# A nanobody on a sheet of mixed charges

How does a binder grip a surface that is acidic, basic and oily within a few residues? That is the problem posed by this DUF2442 domain-containing protein from Eubacterium, where charged and nonpolar side chains share neighboring strands with helices close by. All structures and binding changes here come from computation, and none has been checked by measurement.

The target: MAKIRDVEAKYGYRLLIELDSGNVIYLNLADKVETVRFYDLKDVKLFDEVETDGYSIYWDYKRIVISLSEIFEITSIRHKEEMENKQNAI

The starting nanobody, our first lead: QVQLQESGGGLVQAGGSLRLSCAASGSVSSRDFMGWYRQAPGKQREFVAISYLGDTEYAGSVKGRFTISRDNAKNTVYLQMNSLEPEDTAVYYCNVLNIRFDYWGQGTQVTVSA

Backbone model:
């Protein structure tokens, strides 16, 4: 079961999400911050304060939350590192 | 530390092509993200393209015209820009990132004349 070890905000509404496996997920929220659910994240000061509880990432005392399963759905690119780790996990 | 050196910018007519290069020195892993951003006068810096372990992502405005590629032996990322339009005029910045760091180049000017 995948668990989030760290999350870091990067320029341009991008996030790097490191899993306990060592996999890194690149999450692009630039289009999402134009939607009603994520609009407040256009404020870079808020966006930069992203946190994680190991199973989700969140902002503003968990008012804005993205679960790990949703993170996988949002990413349109299958991360080759994640696939390689699954193939090597025996 | 990582140092980034962009090259290949210049003046080109609309419809033309340019190839940008960004050589990284220092401790850059094949597992780091390498990419390109651009900043036009009076606008904010915007995403162009990113490469990670053979995967790529492009801004919608450049998809189909620009191609990012990477030579891990040279720690170099490239941006092939085809069918250039005046709206592509900007300073193009190379970026290398992972969870722990986010390095930027000094930028290279691309100017597309009508």

Numbering runs sequentially along each chain, without an antibody scheme. Substitutions are always in the binder, and the residues they touch are the target's.

## 1. I99→G

I99, in the binder's CDR3 loop, lies against the target's D6, V7, E8, L16 and E18. Following I99→G, the target is predicted to be bound far more weakly. No reliable pose emerges, probably because glycine offers no side chain to cover this patch and makes the loop floppier.

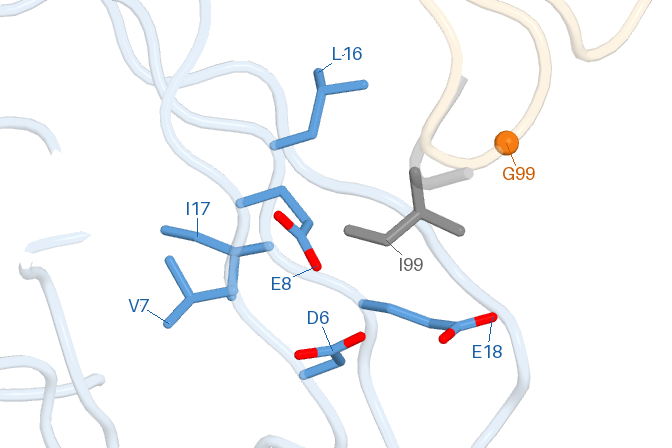
I99→G laid onto the lead's pose near target D6, E8 and L16, with the old side chain gray, the new one orange and target residues blue. Only one of the repeated predictions is pictured each time, with dashes for its possible hydrogen bonds; the description keeps to bonds found in a majority of the models.

## 2. I99→W

The same isoleucine now gives way to a large ring. With I99→W, the modelled hold is essentially unchanged. Tryptophan covers the same residues, reaches I17 and makes a backbone hydrogen bond to K10. The patch seems to accept extra bulk without rewarding it, and I99 stays.

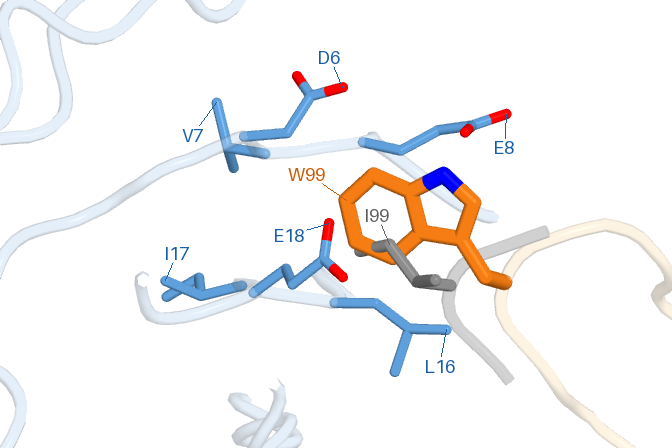
I99→W beside target D6, V7, E8, L16, I17 and E18.

## 3. R31→M

In CDR1, R31 forms a salt bridge with the target's E81. R31→M seems not to matter for predicted binding. Methionine finds no lasting partner, so the bridge was probably worth little, as is common for exposed ion pairs. We keep R31.

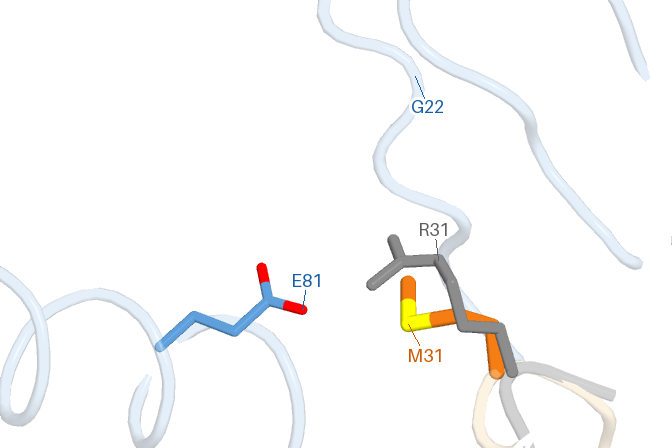
R31→M with target G22 and E81.

## 4. L97→P/I99→V/R100→K

Within CDR3, L97 rests on K10 and L16, I99 covers its patch, and R100 grazes E18. Following these substitutions, the target is expected to be bound less well than by the current lead. The mutant has no dependable pose. Proline may distort the loop and valine may cover too little, but their effects cannot be separated.

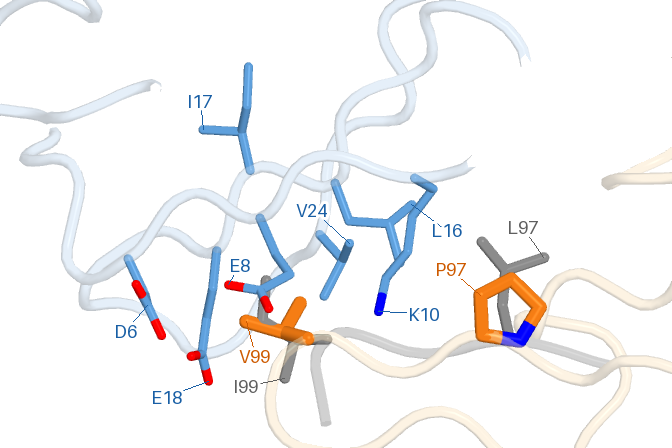
L97→P and I99→V near target E8, K10, L16 and E18.

## 5. Y52→D

Y52, in CDR2, hydrogen-bonds to E81. With Y52→D, the computed grip stays about the same. Aspartate makes no consistent contact, which again suggests that E81 contributes little. The current lead stands.

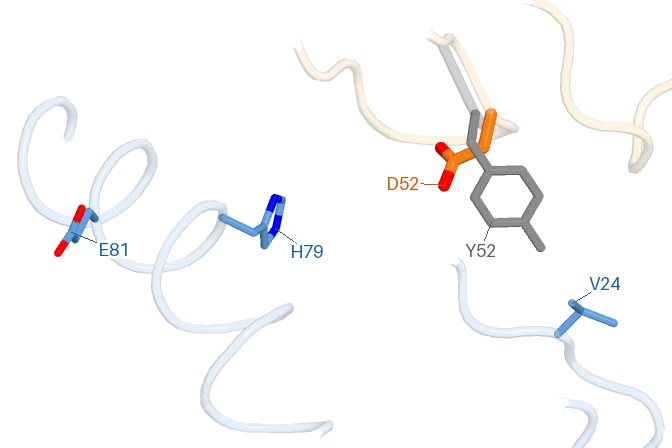
Y52→D with target V24, H79 and E81.

## 6. R100→H

R100 only brushes E18, and here it changes alone. R100→H appears to make no difference to predicted binding. Histidine has no persistent contact, but in this pose there seems to be little to lose. R100 remains.

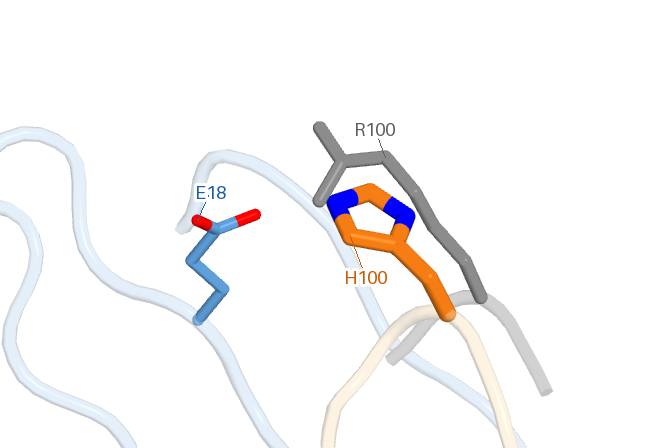
R100→H near target E18.

## 7. D102→P

D102, late in CDR3, sits against K10. Following D102→P, modelled binding is much poorer, and no trustworthy pose is found. Proline removes a negative charge beside the lysine and also constrains the backbone; either could be responsible.

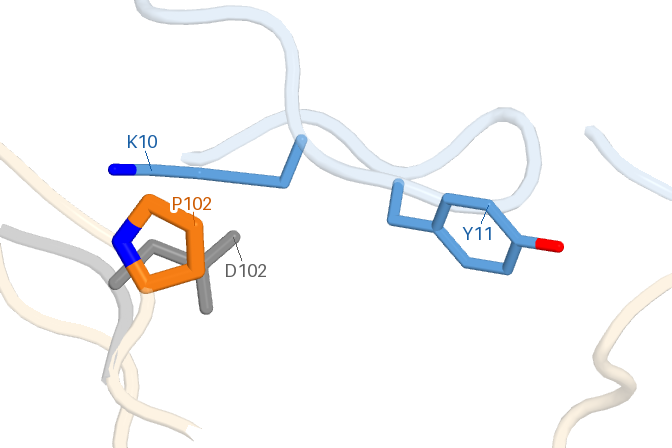
D102→P laid onto the lead's pose by target K10 and Y11.

## 8. Y52→L

Back in CDR2, the tyrosine bonded to E81 becomes leucine. With Y52→L, the predicted hold tightens, and this mutant becomes the current lead. L52 settles against Y26, which the binder's F33 and I50 also touch. Nonpolar contact with that ring seems more useful than the hydrogen bond it replaces.

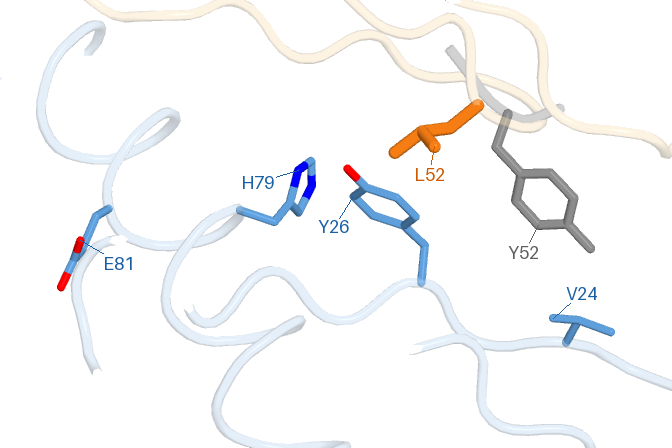
Y52→L with target V24, Y26, H79 and E81.

## 9. D55→S/N98→R/F101→L

In the current lead, D55 of CDR2 has no regular partner. In CDR3, N98 makes a backbone hydrogen bond to K10, which F101 skims. The trio seems to help predicted binding, and all are carried forward.

S55 meets E82, R98 keeps the backbone bond, and L101 has no stable contact. The pose shifts: the binder's E57 and L97 gain contact with Y26, while its R45 loses a backbone hydrogen bond to Y11. Closer engagement of Y26 may explain the gain, though no single substitution can be credited.

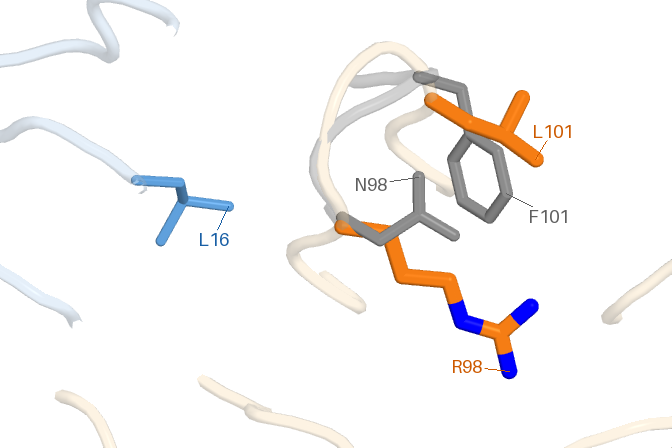
N98→R and F101→L with target L16.

## 10. I50→D

I50, in CDR2, leans on Y26. Following I50→D, the target is predicted to be bound far less well. D50 forms a salt bridge with R14, but the binder's E57 loses its own bridge to R14 and its hydrogen bond to Y26, and F33 leaves V24. The new acid apparently competes with E57 while sacrificing nonpolar contact.

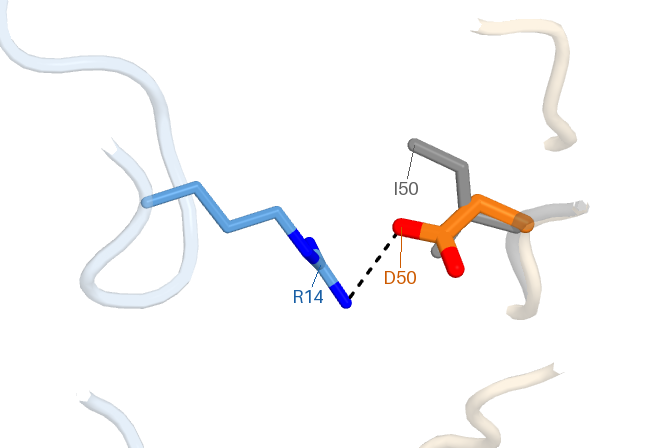
I50→D by target R14, with the old binder laid onto the new pose.

## 11. E57→D

E57, in CDR2, pairs with R14 and both touches and hydrogen-bonds to Y26 and N28. With E57→D, the computed hold tightens, giving a new current lead. Aspartate keeps the bridge and hydrogen bonds and adds a bridge to R78, while the binder's Y58 gains a backbone hydrogen bond to R14. The shorter side chain probably places the same charge better between the arginines.

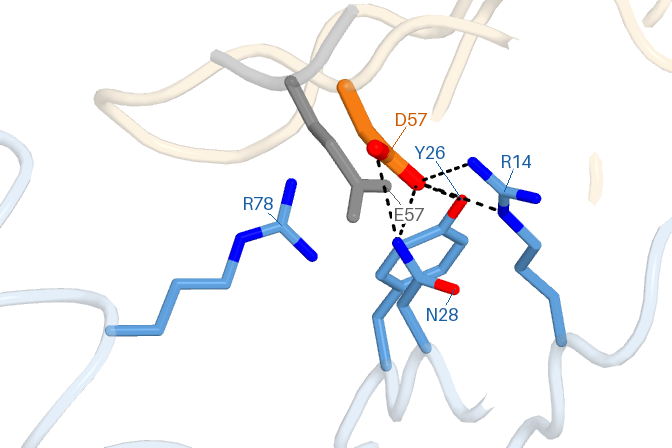
E57→D among target R14, Y26, N28 and R78.

## 12. R98→S

R98 holds K10 through a backbone hydrogen bond. R98→S seems to hurt predicted binding badly, leaving no credible pose. The contacts do not explain this, since serine has the same backbone and asparagine also made the bond. An effect on loop shape is possible.

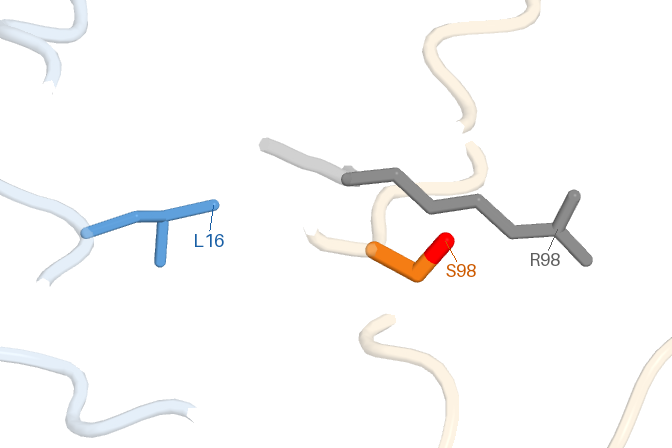
R98→S laid onto the lead's pose near target L16.

## 13. D57→V/R100→K/D102→Q

D57 bridges R14 and R78. In the current lead, R100 now pairs with D6 and hydrogen-bonds to V7 and E8, while D102 pairs with K10. Following these substitutions, binding is expected to be far weaker.

The nanobody docks differently, with V57 on L68 and F72, K100 on Y26, and Q102 bonded to the backbone of T75. Losing those salt bridges together plausibly undoes the original pose, but the blame cannot be divided.

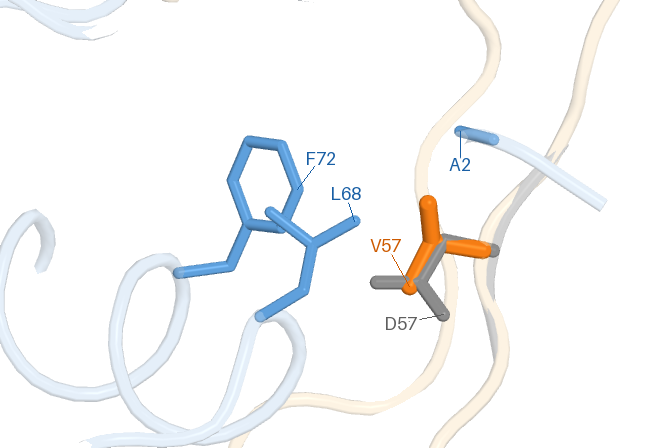
D57→V by target A2, L68 and F72, with the old binder laid onto the new pose.

## 14. I99→L

I99 still covers D6, V7, E8, L16 and E18. With I99→L, the modelled hold is much as before. Leucine retains everything except V7, suggesting that nonpolar bulk matters more here than exact shape. I99 stays.

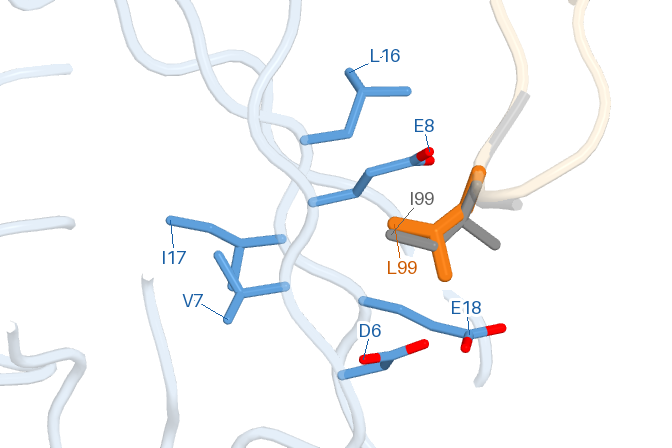
I99→L beside target D6, V7, E8, L16, I17 and E18.

## 15. S55→P/A59→S/L97→R

In CDR2, S55 and A59 lightly touch E82 and R14 respectively, while L97 lies against K10, L16 and Y26. The combination appears very harmful to predicted binding, and no convincing pose results. Arginine would bring positive charge beside K10 and onto a nonpolar patch, though the other substitutions may contribute.

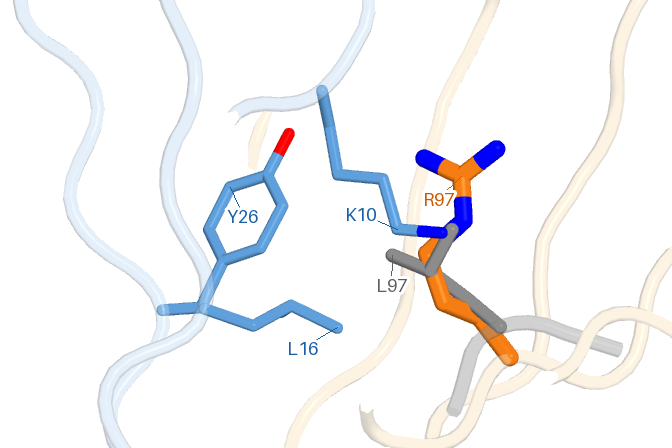
L97→R with target K10, L16 and Y26.

## 16. L97→M

The leucine on K10, L16 and Y26 now changes alone. Following L97→M, the target is predicted to be bound about as well as by the current lead. Methionine keeps those contacts, as suits a similarly greasy residue, although the binder's D102 comes near the like-charged E8. L97 is retained.

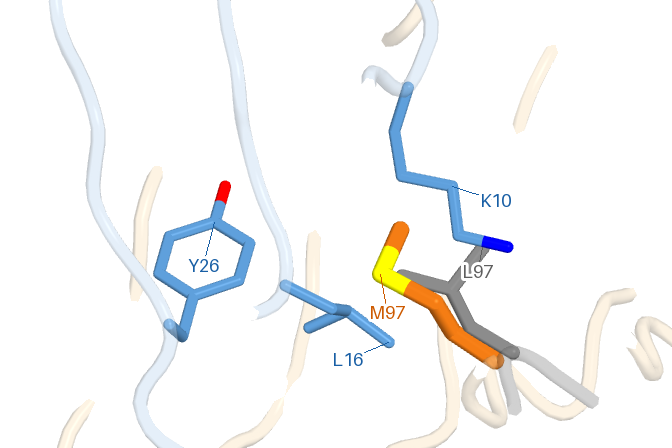
L97→M against target K10, L16 and Y26.

## 17. D57→Q

D57 ties together R14, R78, Y26 and N28. With D57→Q, the computed hold loosens sharply. Glutamine still touches Y26 and bonds to N28, but the salt bridges and the hydrogen bond to Y26 disappear, as does the bond from the binder's Y58 to R14. Glutamate is similar in length and served here earlier, so the missing charge is the likely cause.

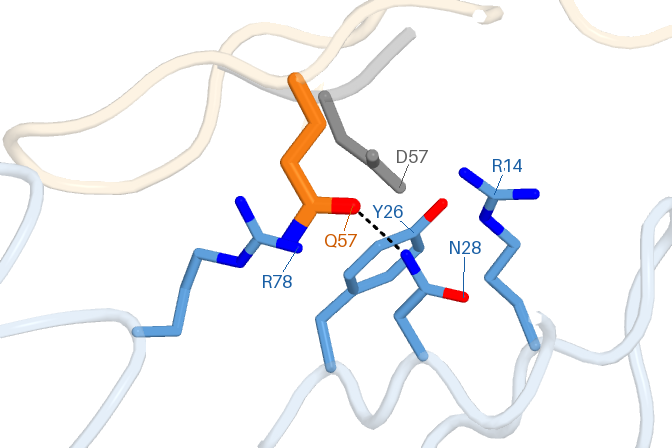
D57→Q among target R14, Y26, N28 and R78.

## 18. F33→A/L52→R/D57→Y

F33, in CDR1, covers L16 and Y26, L52 rests on Y26, and D57 pairs with the arginines. Together these substitutions seem to damage predicted binding severely, and the pose becomes uncertain. Nonpolar cover and a negative charge vanish at once, so no single cause can be identified.

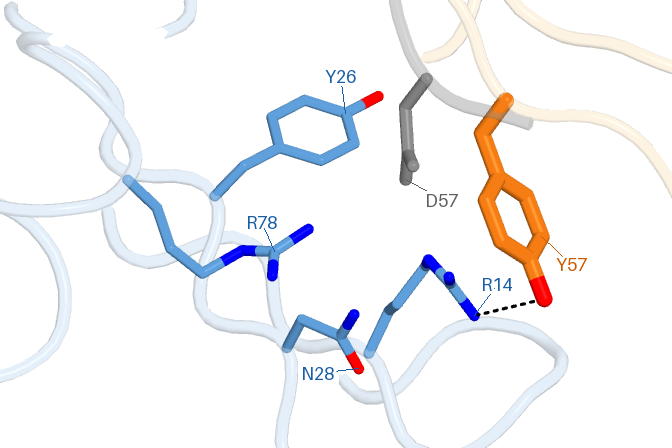
D57→Y with target R14, Y26, N28 and R78.

## What this target wants

The best design is mutant 11, carrying Y52→L/D55→S/E57→D/N98→R/F101→L. It is predicted to bind far better than the starting nanobody, with a confidently modelled interface.

Its sequence: QVQLQESGGGLVQAGGSLRLSCAASGSVSSRDFMGWYRQAPGKQREFVAISLLGSTDYAGSVKGRFTISRDNAKNTVYLQMNSLEPEDTAVYYCNVLRIRLDYWGQGTQVTVSA

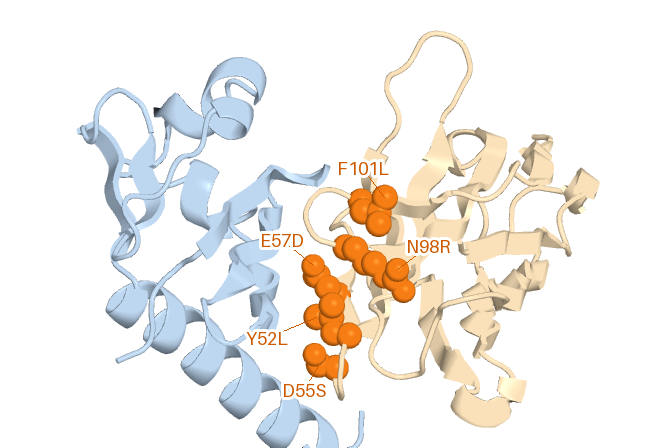
The final complex, with the target pale blue, the binder pale orange and side chains that differ from the start as orange spheres.

The predictions favor nonpolar cover for the target's L16 and Y26, supplied by the binder's F33, I50, L52 and L97, with methionine an acceptable alternative at 97. Position 99 needs a substantial hydrophobic side chain, whether isoleucine, leucine or tryptophan. The framework residues Y37, R45, F47 and W104 meet the target's Y11, though none was varied.

Around this core, the predictions favor an acid at binder position 57, preferably aspartate, facing the target's R14 and R78. The binder's R98 and D102 are best kept beside target K10. R100 pairs with target D6 in the final pose, although histidine was tolerated earlier, and bonds to target E81 look dispensable.

The choices to avoid, by these predictions, are an acid at 50, a neutral residue at 57, serine at 98, glycine at 99 and proline at 102.